# Mutating a helical minibinder against ribosomal silencing factor RsfS

Target, RsfS from Bacteroidia: MLKTEQVVNKIIEALEDNKAHRIVKIDLRKIENCFCSFFVICHGTSGTHIAGLTDAVEEKVREDLDERPFHIEGLNAAQWVVVDYGDIVVHIFEKELRDYYQLEDFWADAQITEIAGEPEMLTYSGYHTTNGTN

Starting binder, 94 residues: MSEVRKRIYEVAEKIKDLPSEFLRFVAEVAKKIVKGEIPSEELEKDLERLLDILELIAESKSNAFARVALGYIKRFVEMGVLPKEDYEELLKIR

Structure prediction before any mutation:
Amino acid sequence: MLKTEQVVNKIIEALEDNKAHRIVKIDLRKIENCFCSFFVICHGTSGTHIAGLTDAVEEKVREDLDERPFHIEGLNAAQWVVVDYGDIVVHIFEKELRDYYQLEDFWADAQITEIAGEPEMLTYSGYHTTNGTN
Amino acid sequence: MSEVRKRIYEVAEKIKDLPSEFLRFVAEVAKKIVKGEIPSEELEKDLERLLDILELIAESKSNAFARVALGYIKRFVEMGVLPKEDYEELLKIR
């Protein structure tokens, strides 16, 4: 397993353990002229939850893999935090901003994997299928 | 739309004074985008999102939000608003 993939898996583990919602991994490696290999996108339920998710990712990746992010941005407002590991960029949103920016749509031609996370309260026709659809 | 374009130009001018070459190049490319013709309503919504990201860049003064702006810039290149060379130059200094 490549080191980058080990870091991605550890990030996702930290997010799952701390109840992040709708964790998505976007594999960008086949995209021509792309600036990184992976996005990880999720959302939390409050500024406190978003800050906690950020801390959990940073701590677990450091403790288990001795890796540190180059940059962490947005932590003061805790509405959209970006944790930049260089080749991996983690986005931890509040739900409203995730829906506004729709980063997944930019990369629709990439391989996108949704990991089981904390279920959303659905307000429209679709179920959020946490484990059933990949 | 002239209001979003004017604001992008104003925010880009604030970013121009920052010490980061990468951030300054992102700002210059954003100014080129607003001078261009925007061919669709969906791409005009992306211009609004780009403005919001530029404001985050100006506030944070760091490269993390600028990496998000690269996604929008790439889309503008794909839709013919911006030459591919401008995006490729940004990739060299990111």

The site on RsfS combined strand residues (His71, Glu73, Trp80, Val82, Asp84), helical aromatics (Tyr100, Tyr101, Phe106, Trp107) and a loop carrying Glu32, Asn33 and Phe35. Binder helix 3 lay against Trp80 and the tyrosines, helix 4 spanned the site, and helix 5 met the loop. All structures and outcomes were computed, and none was checked by experiment.

## 1. Positions 49, 56, 74 and 75

The first candidate changed binder arginine 49 to valine, leucine 56 to isoleucine, lysine 74 to tryptophan and arginine 75 to alanine, and scored below the starting baseline. Trp74 newly reached target Ile31 and Glu32, but helix 3 lost its hydrogen bonds to target Tyr100, and Ile56 lost touch with target Trp80. Those losses may have outweighed the gains.

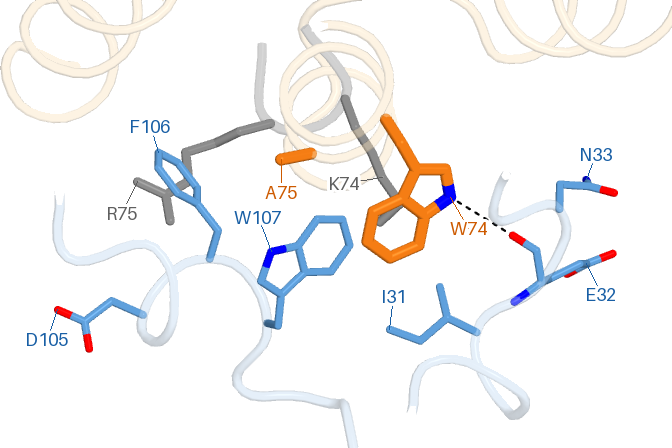
Lysine 74 to tryptophan and arginine 75 to alanine (old side chains gray, new orange), with target Ile31, Glu32, Phe106 and Trp107 (blue). Throughout, dashed lines are the polar contacts of just the one model drawn; the description keeps to bonds found in a majority of the models.

## 2. Positions 49, 56 and 67

Mutating arginine 49 to tyrosine, leucine 56 to glycine and arginine 67 to phenylalanine was expected to hurt. The binder could not be placed reliably. Phenylalanine cannot reproduce Arg67's salt bridge to target Asp84, and glycine offers target Trp80 no side chain, but neither effect was isolated.

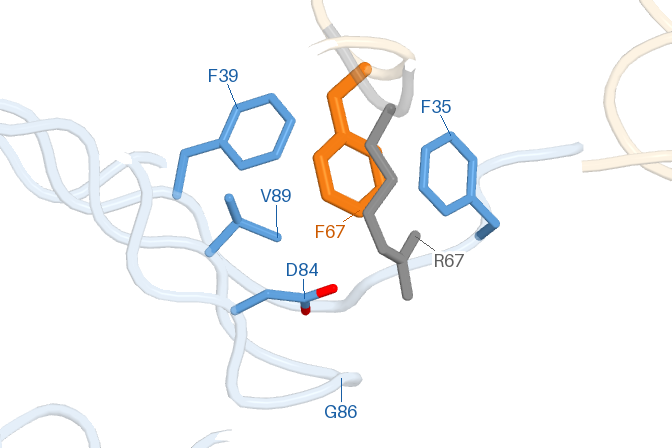
Arginine 67 to phenylalanine, with target Phe35, Asp84 and Gly86.

## 3. Position 63

The calculation strongly favored asparagine 63 to tyrosine, which became the baseline. The asparagine, early in helix 4, had no lasting partner, whereas the tyrosine rested against target His71. Its larger, aromatic side chain probably extended the interface by covering the histidine ring. Binder Lys74 also traded contact with target Trp107 for a hydrogen bond to the Glu32 backbone.

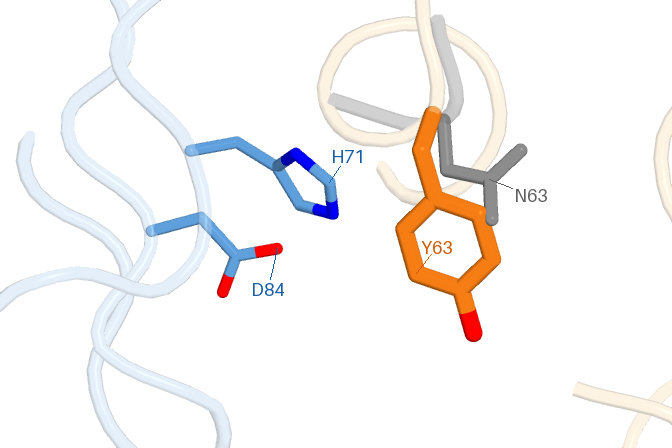
Asparagine 63 to tyrosine, with target His71 and Asp84.

## 4. Position 49

With arginine 49 to lysine, the candidate was predicted to bind far more weakly. Lysine kept the charge, the hydrogen bond to target Tyr100's backbone and the packing against Tyr100 and Tyr101, so local contacts did not explain the drop. Distant losses may have mattered: binder Tyr63 left target His71, and helix 5 lost packing against target Asn33.

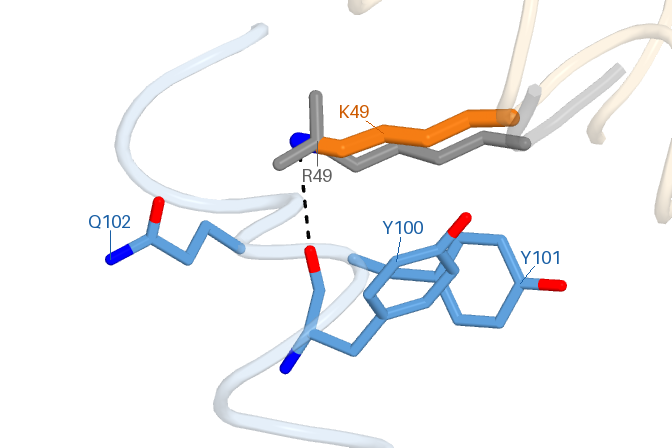
Arginine 49 to lysine, with target Tyr100 and Tyr101.

## 5. Position 55

Glutamate 55 to lysine scored far below the baseline. Neither side chain engaged the target from this helix 3 position, although binder Lys74 lost its bond to target Glu32. The contacts gave no clear reason why reversing the charge cost so much.

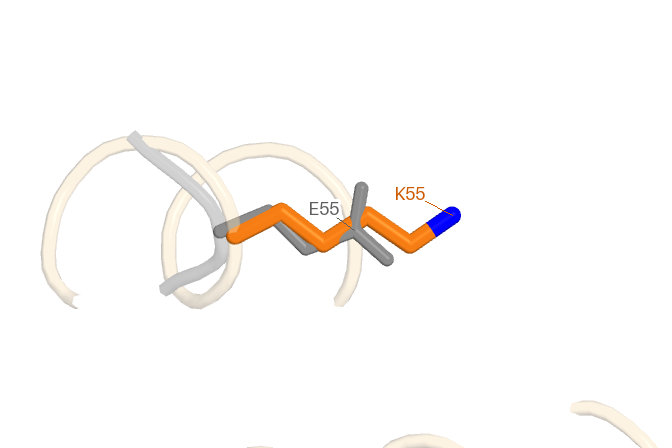
Glutamate 55 to lysine, with no target residue near enough to show.

## 6. Positions 65, 70 and 75

Phenylalanine 65 to methionine, leucine 70 to tryptophan and arginine 75 to phenylalanine were together heavily disfavored. No dependable complex emerged. In the baseline, Phe65 had covered target Trp80 and Val82, Leu70 had touched target Phe35, and Arg75 had bonded to target Phe106's backbone. Reshaping so much of helix 4 plausibly spoiled its fit.

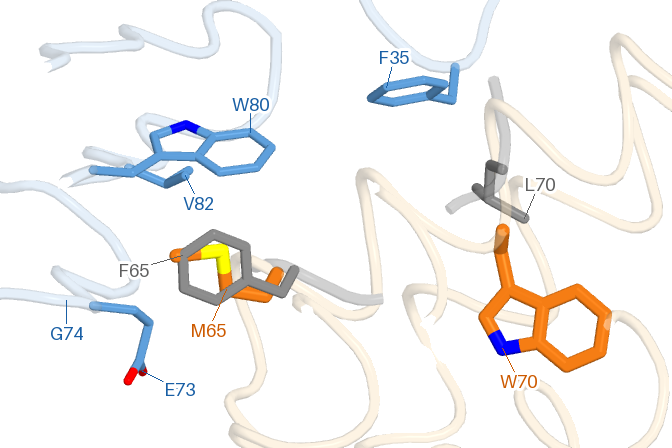
Phenylalanine 65 to methionine and leucine 70 to tryptophan, with target Phe35, Trp80 and Val82.

## 7. Positions 15, 62 and 63

Changing isoleucine 15 to leucine, serine 62 to asparagine and tyrosine 63 to aspartate was expected to hurt badly. Position 15 lay outside the interface, and Asn62 preserved the hydrogen bond to target Glu73. Asp63 lost target His71 and brought negative charge near an acidic surface, making it the likeliest cause. Binder Tyr87 also released target Asn33.

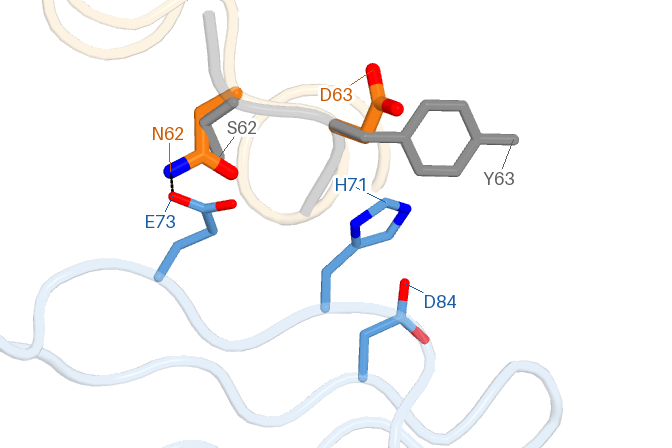
Serine 62 to asparagine and tyrosine 63 to aspartate, with target His71, Glu73 and Asp84.

## 8. Positions 49, 62, 70 and 91

This candidate combined arginine 49 to leucine, serine 62 to aspartate, leucine 70 to phenylalanine and leucine 91 to alanine, and scored far below the baseline. Its placement was uncertain. Aspartate might have repelled the serine's former partner, target Glu73, while alanine offered less surface where Leu91 had met target Asn33 and Phe35.

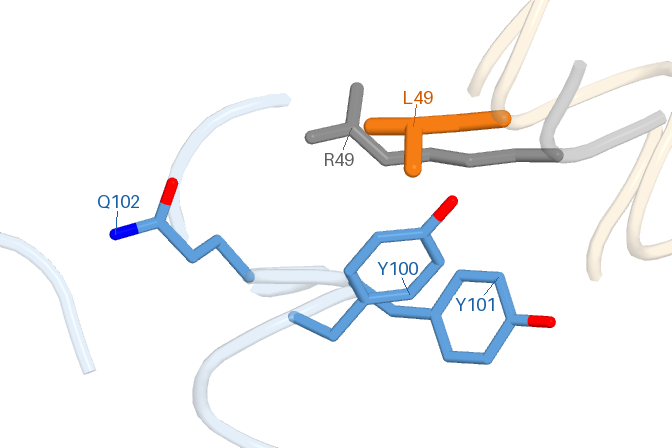
Arginine 49 to leucine, with target Tyr100 and Tyr101.

## 9. Position 65

Phenylalanine 65 to leucine gave a candidate predicted to bind much more weakly. Leucine kept target Trp80 and reached Leu75, but lost Glu73, Gly74 and Val82. Hydrophobicity alone seemed insufficient where a broad, flat ring had spanned the strands. Binder Glu78 also approached target Asp109, a possible repulsion.

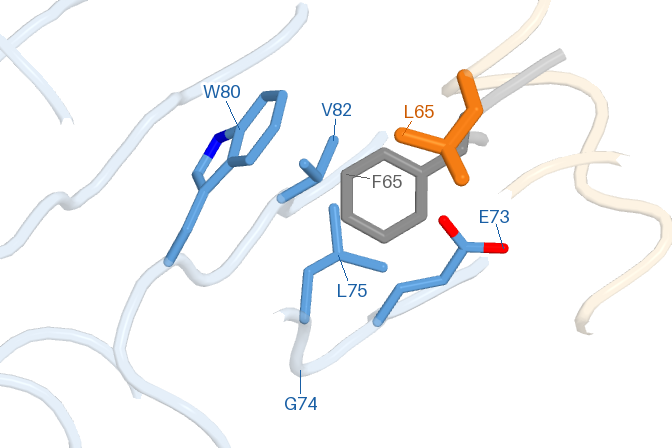
Phenylalanine 65 to leucine, with target Glu73, Leu75, Trp80 and Val82.

## 10. Positions 52, 63, 67 and 68

The calculation strongly disfavored aspartate 52 to glutamate combined with tyrosine 63 to asparagine, arginine 67 to methionine and valine 68 to leucine. The binder moved: Glu52 added a hydrogen bond to target Tyr101, Met67 met target Phe35 and Phe39, and Leu68 reached target His91 and Leu103. These gains apparently could not offset losses that included the packing against target His71 and the salt bridge to Asp84.

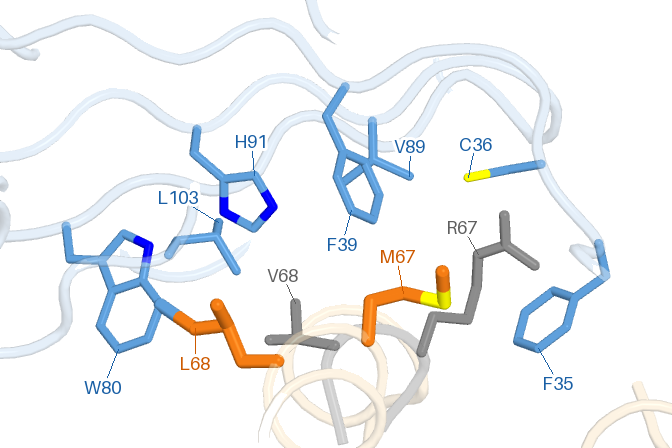
Arginine 67 to methionine and valine 68 to leucine, with target Phe35, Phe39, Trp80 and His91.

## 11. Position 52

Aspartate 52 to threonine was expected to hurt considerably. The hydrogen bond from this helix 3 position switched from target Tyr100 to Tyr101, and binder Lys74 lost its bond to target Glu32. A carboxylate, a strong hydrogen-bond acceptor, may have suited Tyr100 better than a neutral hydroxyl.

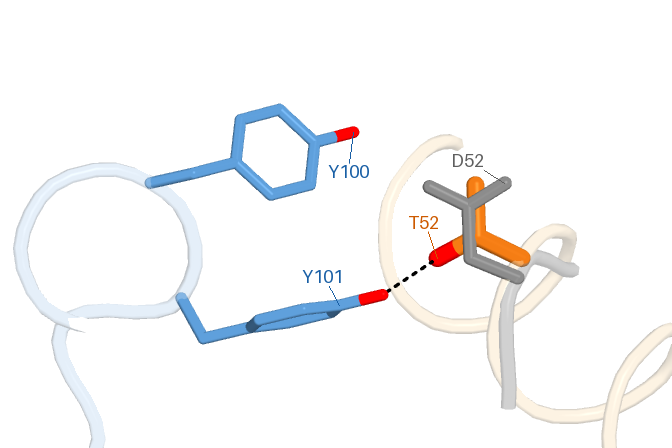
Aspartate 52 to threonine, with target Tyr100 and Tyr101.

## 12. Position 49

With arginine 49 to glutamate, the candidate scored far below the baseline. Glu49 found no stable partner, and the binder settled differently, with its Leu23 and Arg24 against target Trp80 while its Asp52 and Ile53 lost their contacts. Glutamate cannot donate a hydrogen bond to target Tyr100's backbone, which perhaps helped unseat helix 3.

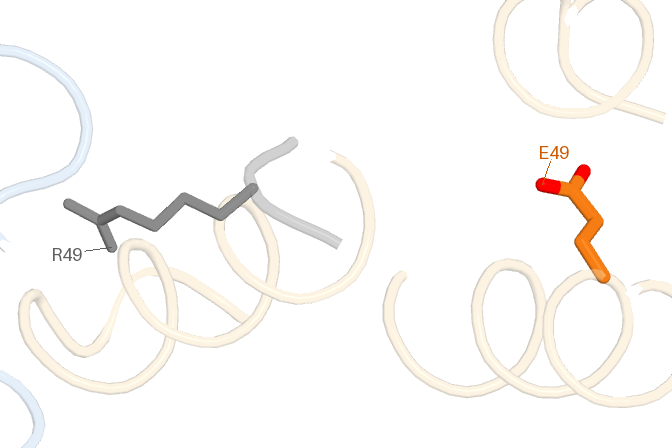
Arginine 49 to glutamate, with the old binder overlaid on the new pose and no target residue near enough to show.

## 13. Positions 16, 49, 74 and 94

A candidate carrying lysine 16 to glutamate, arginine 49 to lysine, lysine 74 to glutamine and arginine 94 to glutamine was predicted to bind more tightly and became the baseline. Glu16 stayed outside the interface, Lys49 retained the target tyrosines, Gln74 kept the bond to target Glu32, and Gln94 grazed target Phe35. Binder Arg67 and Val68 gained packing against target Gly86 and Val82, respectively, suggesting a snugger helix 4. No single mutation could be credited, and since Lys49 alone had been strongly disfavored, its effect apparently depended on context.

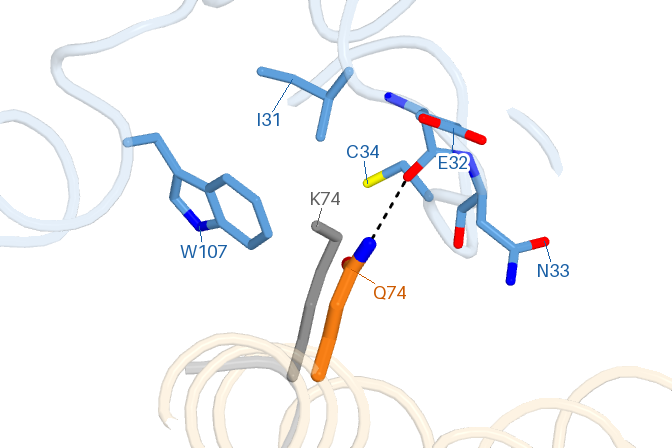
Lysine 74 to glutamine, with target Glu32, Asn33 and Trp107.

## 14. Positions 25, 46 and 60

Phenylalanine 25 to arginine, aspartate 46 to asparagine and serine 60 to glycine were together expected to help, and all were carried forward. Positions 25 and 60 had no lasting target contact, and position 46 only brushed target Phe106, as before. The backbone of binder Phe65 gained a hydrogen bond to target Glu73. A flexible glycine late in helix 3 may have eased the turn into helix 4, though this was not isolated.

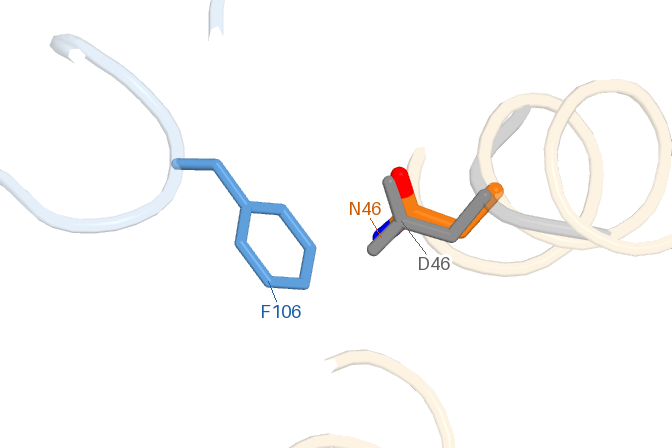
Aspartate 46 to asparagine, with target Phe106.

## 15. Positions 63, 64 and 70

Tyrosine 63 to glutamine, alanine 64 to leucine and leucine 70 to glutamate scored far below the baseline. No trustworthy binding arrangement was found. Possible causes included removing the ring against target His71, crowding target Glu73 and Val82 where alanine had fitted, and putting a charge beside target Phe35.

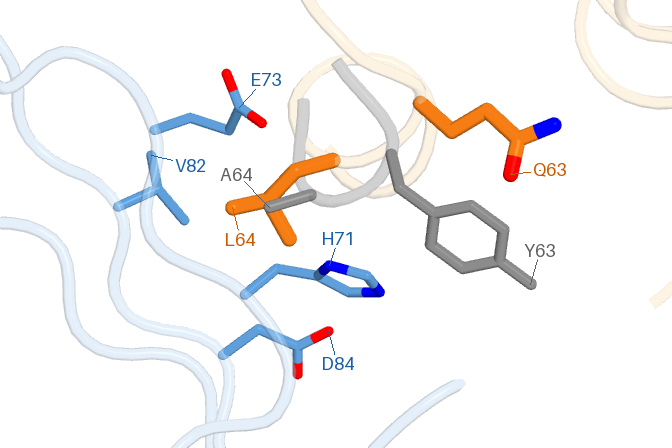
Alanine 64 to leucine and tyrosine 63 to glutamine, with target His71, Glu73 and Val82.

## 16. Positions 46, 53, 64 and 72

The calculation sharply disfavored asparagine 46 to aspartate with isoleucine 53 to tyrosine, alanine 64 to methionine and tyrosine 72 to valine. The complex was too uncertain to interpret. Larger residues may have crowded the target where Ile53 had met Trp80 and Tyr101 and where Ala64 had met Val82, while valine removed the ring that had touched target Phe106.

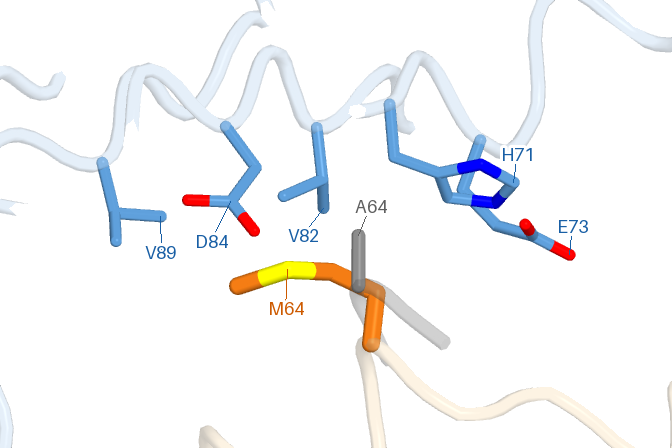
Alanine 64 to methionine, with target Glu73, Val82 and Asp84.

## The best design and what RsfS asked of a binder

Candidate 14 was the best overall and scored far above the start. It carried the new residues Glu16, Arg25, Asn46, Lys49, Gly60, Tyr63, Gln74 and Gln94, and its interface was predicted with confidence.

Final binder: MSEVRKRIYEVAEKIEDLPSEFLRRVAEVAKKIVKGEIPSEELEKNLEKLLDILELIAEGKSYAFARVALGYIQRFVEMGVLPKEDYEELLKIQ

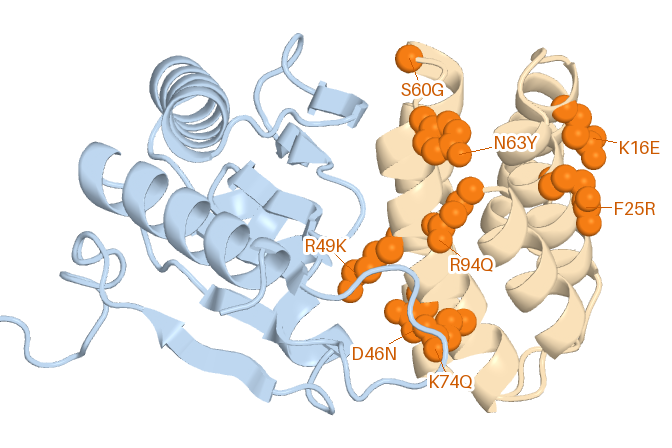
The final complex, with the target pale blue, the binder pale orange and side chains that differ from the start as orange spheres.

The predictions favored a helix 4 fitted closely to the target's strands. The clearest evidence supported aromatic rings at binder position 63, against target His71, and 65, across target Trp80 and Val82. Combined mutations suggested, less directly, keeping a small residue at 64, arginine at 67 for target Asp84 and leucine at 70 for target Phe35. Backbone hydrogen bonds from positions 63 to 65 held target Glu73.

On helix 3, the favored designs offered the target's tyrosines aspartate at 52 and a long, basic side chain at 49, with lysine favored only alongside other mutations. Binder Ile53 and Leu56 covered target Trp80. Further along, binder Gln74, Tyr87, Glu88 and Leu91 held the loop around target Asn33, and binder Arg75 paired with target Asp109.

The calculation disfavored glutamate at 49, threonine at 52, lysine at 55 and leucine at 65, as well as every combination that enlarged Ala64 or replaced Tyr63 or Arg67. New contacts did not appear to repay the loss of these anchors.